# Reshaping a minibinder against a winged helix-turn-helix protein

The target is a winged helix-turn-helix domain-containing protein from an unclassified Polynucleobacter, and the sequence used here may be just one domain of it.

Target sequence: MQKNNRTSLGGGPLLNYARIFRVLGQESRLEVLNLIYLSGEDGIKPKEIIGKLGVDGGTLHFHLDRLRAFNLIVTKAGDPRGIYYPNNSALMELAGFFAPIQAEDKRDIALAA

The binder is a helical miniprotein of 78 residues.

Starting sequence: SKEEYEKKLKEFLDKYGPNAYPEYKDELYVYFRLLFLLFERFGVKYSKKQVYLILKALGFPEEVIKFFLKFVEYLRSN

Predicted starting complex, target first:
């Protein structure tokens, strides 16, 4: 992860975190992300997301593309099933920015779970 | 819930006066939810300084950022 550039405010980690916030600053996209993260290691298929949220397939495809482009979700290489999985390390990195005093304790707890 | 959030935001605006950010209302709600997600899922306590820095980088006016931080404190107190 880009630890050596995290102190730069002009073009470093802060700007990247701000861009992640902007990507997630849309209610329906945040709901899609939330569903994928709730699915955990099992992942979730687009059809199930459509069924639970009522979002149309084209809108969902756009959200999934944006989330994947920012490395917030992933698919498994070579798997034709189209299952989307959370990228927990990406959000854990963002969360660490907000809680530098207690992040290590909470991170260890979250990893153990 | 969004309904409860909007109700409390309206109460807060009525109590503490008008401001120039009604057009940011929906976007700020989503950022509130994102902070809540990080707190609930990853056990982090948000820092007002870090929230300020991100909102500043997003281009929000200083007065909008200060209001948002006051509103988050209001919600945690009530």
């Amino acid at each position: 992860m880009q630890k050596n550039n995290r102190t730069s405010l002009g073009g470093g980690p802060l700007l990247n975190y701000a861009r992640i916030f902007r990507v997630l600053g849309q209610e329906s996209r945040l709901e899609v992300l939330n569903l994928i993260y709730l699915s955990g290691e099992d992942g979730i298929k687009p059809k199930e997301i459509i069924g639970k949220l009522g979002v149309d397939g084209g809108t969902l495809h756009f959200h999934l593309d944006r989330l994947r482009a920012f490395n917030l979700i992933v698919t498994k290489a070579g798997d034709p099933r189209g299952i989307y999985y959370p990228n927990n390390s990406a959000l854990m990195e963002l969360a660490g920015f907000f809680a530098p005093i207690q992040a290590e304790d909470k991170r260890d707890i979250a990893l153990a779970a | 819930s969004k309904e409860e959030y909007e109700k409390k935001l309206k109460e807060f605006l009525d109590k503490y006066g008008p401001n120039a950010y009604p057009e940011y209302k929906d976007e700020l709600y989503v950022y509130f939810r994102l902070l809540f997600l990080l707190f609930e899922r990853f056990g982090v306590k948000y820092s007002k300084k870090q929230v300020y820095l991100i909102l500043k980088a997003l281009g929000f006016p200083e007065e909008v950022i200060k209001f948002f931080l006051k509103f988050v404190e209001y919600l945690r107190s009530n």

The site is mostly helical, combining a stretch of the target from Leu14 to Leu38 with another from Leu91 to Pro100. All structures and binding outcomes here are computational predictions, and none has been measured. Each mutant is compared with the template, the best design so far, which is initially the starting sequence.

## R41Q/Q50M

Problem: What does R41Q/Q50M, in binder helices 2 and 3, do?

Solution: Predicted affinity decreases. In the template, Arg41 rests against target Leu38, and Gln50 against target Phe97 and Phe98. The mutant cannot be placed reliably, so neither substitution can be singled out.

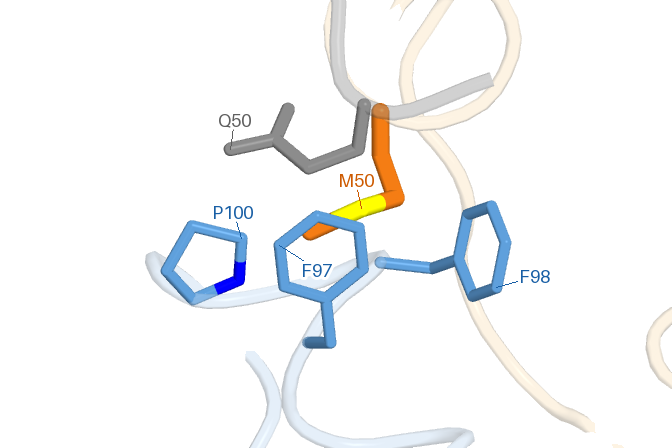
Q50M overlaid on the template's pose near target Phe97, Phe98 and Pro100, with the old side chain gray, the new one orange and target residues blue. Only one of the repeated predictions is pictured each time, with dashes for its possible hydrogen bonds; the text goes by what most predictions agree on, which may be fewer bonds.

## R41L/Y46L

Problem: How does R41L/Y46L, in helix 2 and the following loop, fare?

Solution: It is expected to reduce affinity, and its binding mode is uncertain. Arg41 loses its charge, while Tyr46, which only grazes target Phe98, loses its ring. A shorter leucine may reach that phenylalanine even less well.

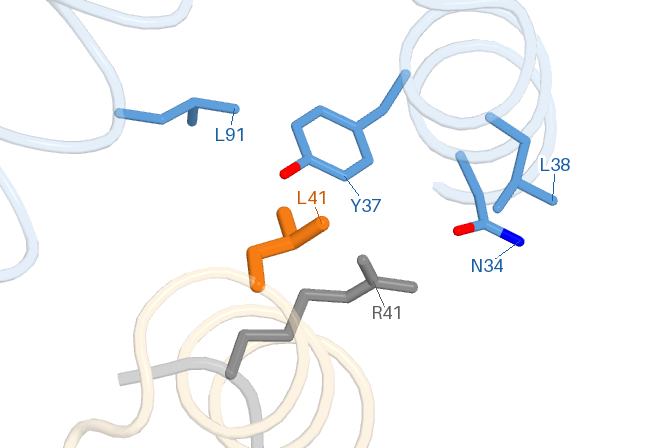
R41L beside target Asn34, Tyr37, Leu38 and Leu91.

## S47A/I54F

Problem: What follows from S47A/I54F, in the loop and helix 3?

Solution: Predicted affinity falls, with no dependable pose. Ser47 has no lasting target contact, but Ile54 sits among target Phe21, Phe97 and Phe98, where another ring may not fit.

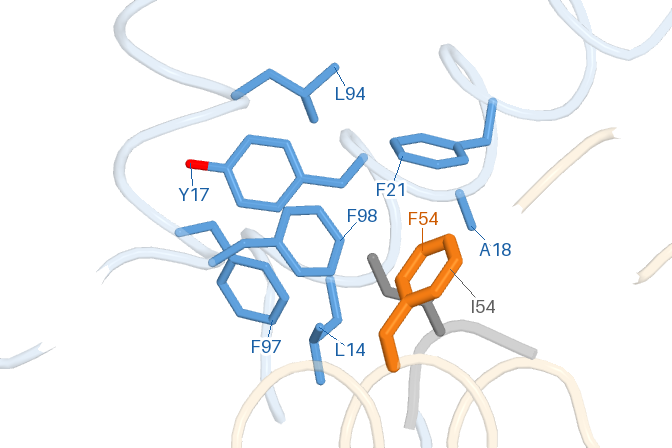
I54F among target Leu14, Phe21, Phe97 and Phe98.

## E27T/L34H/L38E

Problem: What about E27T/L34H/L38E, all in helix 2?

Solution: This is expected to reduce affinity, and no clear arrangement emerges. Binder Glu27 is peripheral, but Leu34 meets target Phe21, Leu24 and Leu30, and binder Leu38 meets target Leu94 and Phe98. Burying polar groups against these nonpolar partners is probably costly.

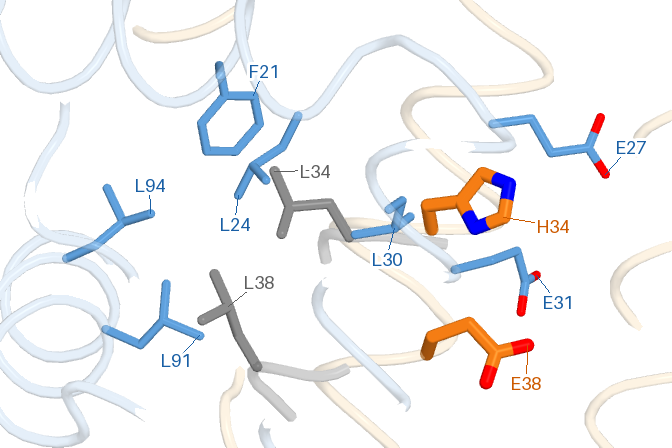
L34H and L38E overlaid on the template's pose near target Phe21, Leu24, Leu30 and Leu94.

## Y46F/L55F

Problem: How does Y46F/L55F, in the loop and helix 3, compare?

Solution: Predicted affinity increases greatly. Phe46 settles against target Phe98, which tyrosine only brushed, and Phe55 reaches target Phe21, where leucine made no consistent contact. Binder Tyr31 also gains a hydrogen bond to the Phe21 backbone.

The new ring-to-ring packing plausibly outweighs the losses, which include the contacts of binder Leu35 and Leu38 with target Phe98. This mutant becomes the template.

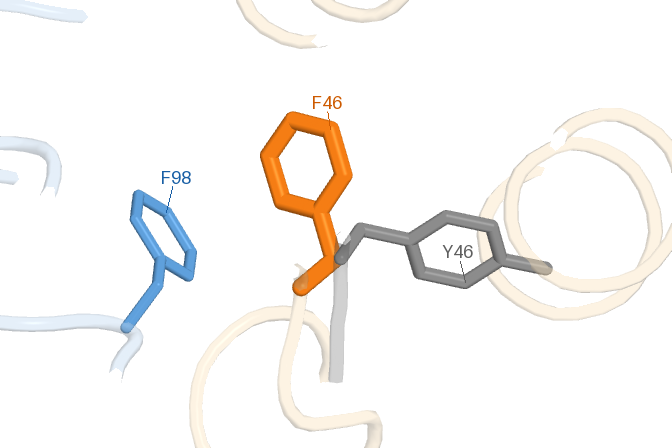
Y46F beside target Phe98.

## V30L/V44F

Problem: What does V30L/V44F, in helix 2 and the loop, do?

Solution: Predicted affinity drops sharply, and the pose is unresolved. Val30 lies against target Gly25, Gln26 and Glu27, and Val44 against target Ala95 and Phe98. Facing glycine or alanine brings a side chain close to the backbone, perhaps leaving little room to grow.

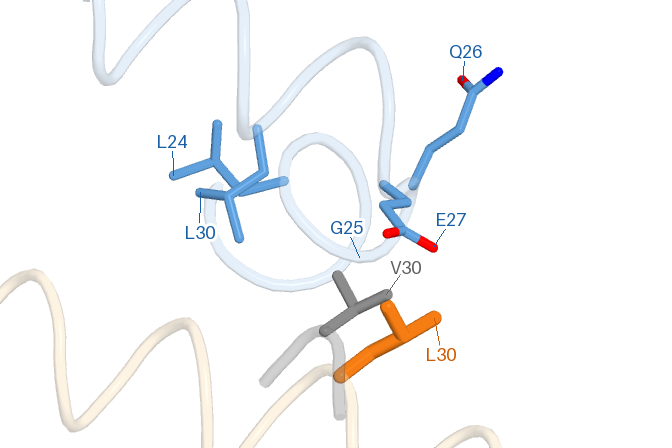
V30L beside target Gly25, Gln26 and Glu27.

## Y29D/L58Y

Problem: How does Y29D/L58Y, in helices 2 and 3, perform?

Solution: It is expected to reduce affinity greatly, with no trustworthy pose. Tyr29 skims target Glu27, which aspartate could repel. Leu58 touches target Arg22 and hydrogen-bonds to it through the backbone, an arrangement tyrosine might disturb.

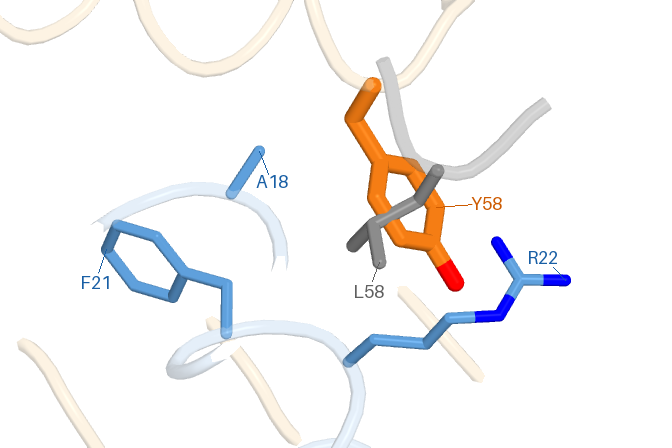
L58Y near target Ala18, Phe21 and Arg22.

## R33L/V44L/L58A

Problem: What is the effect of R33L/V44L/L58A?

Solution: Predicted affinity decreases steeply, and the binder's placement is uncertain. Leucine cannot reproduce Arg33's salt bridge to target Glu31. Position 44 again grows beside target Ala95, and alanine offers target Arg22 less surface than Leu58 does. Any of these could contribute.

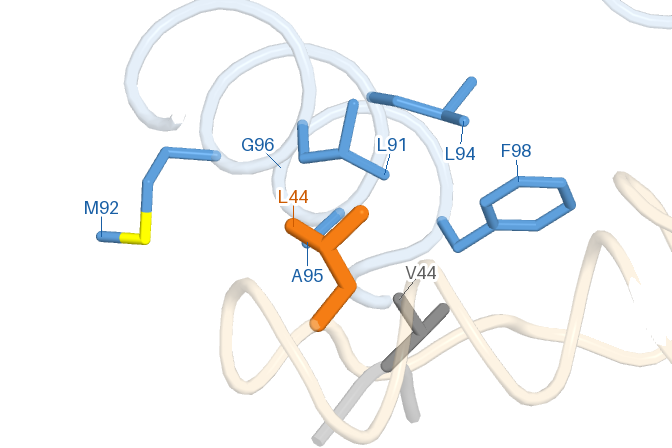
V44L overlaid on the template's pose near target Leu94, Ala95 and Phe98.

## L35M/I54V

Problem: Where does L35M/I54V, in helices 2 and 3, land?

Solution: Predicted affinity is essentially unchanged, so the template stays. Met35 makes lighter contact with target Phe21 than leucine did. Val54 gives up target Leu14 and Tyr17 but keeps Ala18, Phe21, Phe97 and Phe98, suggesting that a smaller branched residue serves this pocket adequately.

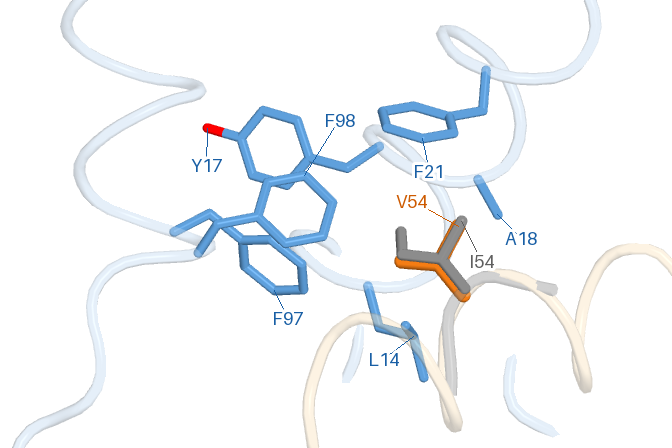
I54V among target Ala18, Phe21, Phe97 and Phe98.

## R33P/V51F

Problem: What happens with R33P/V51F, both within helices?

Solution: A large decrease in affinity is predicted, without a credible pose. Proline removes Arg33's salt bridge to target Glu31 and may kink helix 2. Val51 already touches target Phe98, so a ring there could cause crowding.

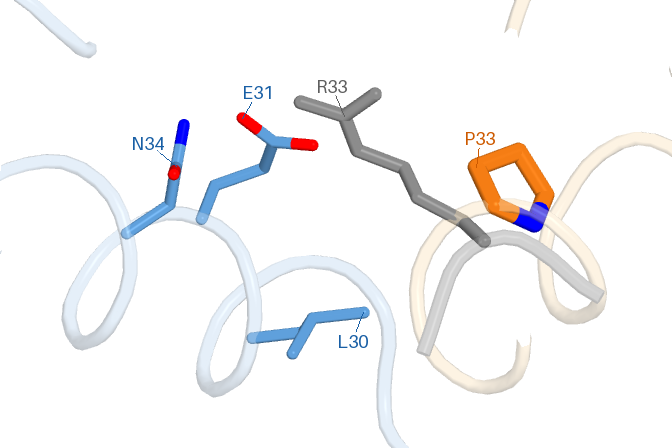
R33P overlaid on the template's pose near target Leu30, Glu31 and Asn34.

## Y29V/Y31N/K45N

Problem: How does Y29V/Y31N/K45N, in helix 2 and the loop, fare?

Solution: Predicted affinity falls markedly, and no pose is well defined. Tyr29 and Lys45 only skirt the target, whereas Tyr31 covers target Phe21 and Gly25 and hydrogen-bonds to the Phe21 backbone. Asparagine is probably too short to do both jobs.

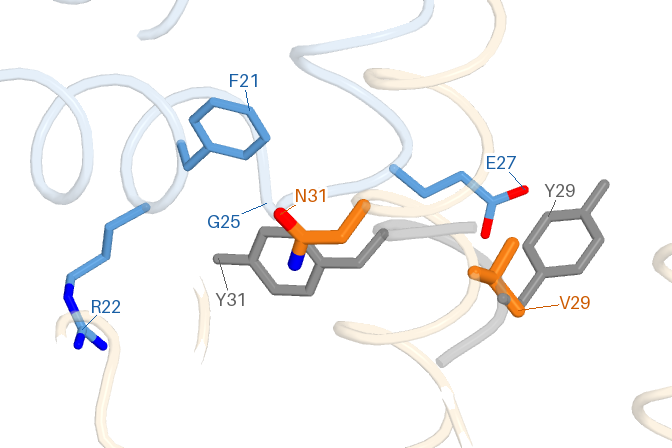
Y31N and Y29V near target Phe21, Gly25 and Glu27.

## L38W/F42H/V51W

Problem: What does L38W/F42H/V51W do to helices 2 and 3?

Solution: It is expected to reduce affinity severely, leaving the pose in doubt. Binder Leu38 fits against target Phe21 and Leu94, and Val51 against target Phe98, spaces that tryptophan may overfill. Histidine also offers target Tyr37 and Leu91 a more polar partner than Phe42.

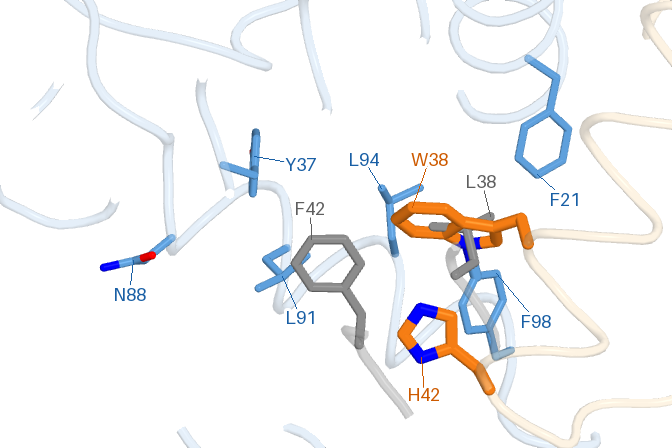
L38W and F42H near target Phe21, Tyr37, Leu91 and Leu94.

## Q50K/L53E

Problem: How does Q50K/L53E, in helix 3, compare?

Solution: Predicted affinity increases. Lys50 keeps glutamine's contacts with target Phe97 and Phe98 and adds a hydrogen bond to the Phe97 backbone. Glu53 still touches target Leu14, although binder Leu58 loses its backbone hydrogen bond to target Arg22.

Lysine's hydrocarbon stem and polar tip may suit this spot better than the methionine tried earlier, but neither substitution is tested alone. Both carry forward into the new template.

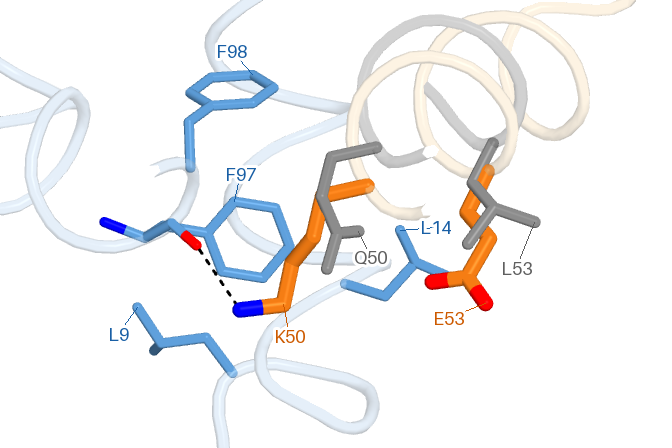
Q50K and L53E near target Leu14, Phe97 and Phe98.

## E53R/F55L

Problem: What follows from E53R/F55L, also in helix 3?

Solution: Predicted affinity decreases greatly. Arg53 keeps contact with target Leu14, but Leu55 no longer holds target Phe21. The binder shifts, and its Ser47 loses a backbone hydrogen bond with target Phe98. This supports a role for the Phe55 ring, though the charge reversal may also matter.

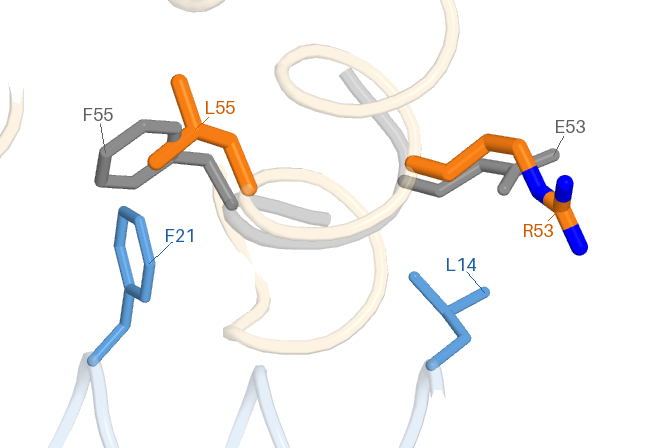
E53R and F55L near target Leu14 and Phe21.

## R41N/K49R

Problem: What is the effect of R41N/K49R, in helices 2 and 3?

Solution: Predicted affinity stays about level, and the template is kept. Asn41 trades arginine's hydrogen bond to target Asn88 for a glancing contact with target Asn34. Arg49 brushes target Glu104, Asp108 and Leu111, where lysine had no regular partner. Arg41 therefore seems replaceable in this template.

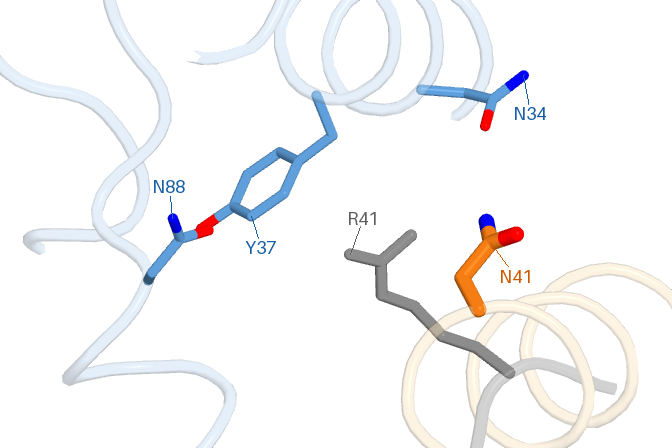
R41N near target Asn34, Tyr37 and Asn88.

## L37W/I54V/E63P

Problem: How does L37W/I54V/E63P, spanning helices 2 to 4, perform?

Solution: It is expected to enhance affinity. Leu37 only grazed target Asn34 and Leu91, whereas Trp37 spreads across target Leu30, Leu33, Asn34 and Tyr37 and hydrogen-bonds to Asn34. Binder Arg33 gains a salt bridge to target Glu27.

Val54 keeps most of isoleucine's contacts, and position 63 makes no steady contact before or after. Tryptophan is the likeliest contributor, though it is not isolated. All three substitutions enter the template.

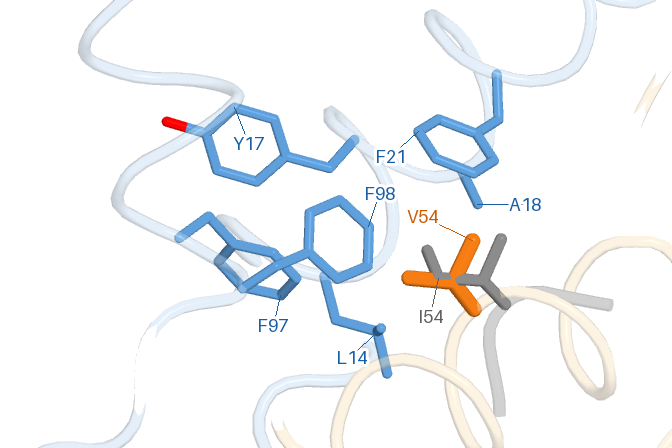
I54V among target Leu14, Ala18, Phe21, Phe97 and Phe98.

## K25E/A57I

Problem: What does K25E/A57I, in helices 2 and 3, do?

Solution: Predicted affinity drops substantially. Position 25 has no persistent target contact with either residue. Ile57 engages target Leu14, Leu15 and Ala18, whereas alanine only brushed Ala18 and Arg22.

Other hydrogen bonds form, but binder Lys2 loses its salt bridge to target Glu27, and Tyr31 its hydrogen bond to the target Phe21 backbone. The added bulk may unsettle the fit, though the contacts do not clearly explain so large a drop.

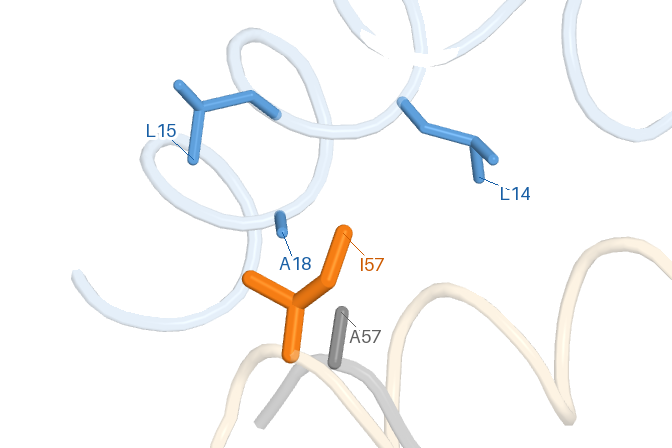
A57I beside target Leu14, Leu15 and Ala18.

## F46P/V54L

Problem: What happens with F46P/V54L, in the loop and helix 3?

Solution: This is expected to reduce affinity considerably. Pro46 retains only a faint contact with target Phe98. Leu54 keeps valine's partners and adds target Tyr17, but binder Tyr31 again loses its hydrogen bond. Losing the Phe46 ring is a plausible cause, and proline may also distort the loop.

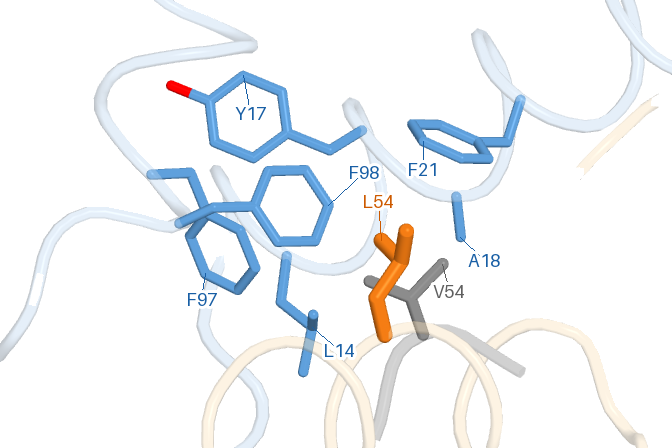
V54L among target Leu14, Tyr17, Phe21, Phe97 and Phe98.

## The resulting design

The best design is the L37W/I54V/E63P mutant, which carries L37W/Y46F/Q50K/L53E/I54V/L55F/E63P relative to the start. Its predicted affinity is far higher than the starting design's, and its interface is modelled with confidence.

Final sequence: SKEEYEKKLKEFLDKYGPNAYPEYKDELYVYFRLLFWLFERFGVKFSKKKVYEVFKALGFPEPVIKFFLKFVEYLRSN

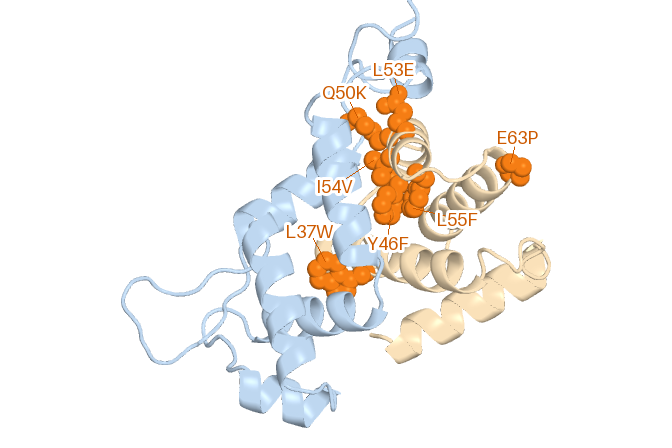
The final complex, with the target pale blue, the binder pale orange and side chains that differ from the start as orange spheres.

## What this target wants

The predictions favor a close-fitting hydrophobic core around target Phe21 and Phe98. Binder Phe55 and Phe46 supply rings against these two residues, while Leu34, Leu38, Val51 and valine or isoleucine at 54 fill in around them. Nearby, Phe42 and Leu58 extend the nonpolar surface.

At the edges, the models favor side chains that combine packing with a polar interaction. Binder Tyr31 and Lys50 hydrogen-bond to the target backbone, Trp37 reaches target Asn34, and Arg33 joins Lys2 in pairing with target Glu27 and Glu31.

The predictions disfavor polar residues at binder positions 34 and 38, larger side chains at 30, 44, 51 and 57, big rings at 38 and 54, and proline at 33 or 46. Because substitutions always come in groups, these preferences remain inferences. Extra bulk appears most useful where the old side chain falls short of the target, as at 37 and 55, but position 57 shows that more contact need not raise predicted affinity.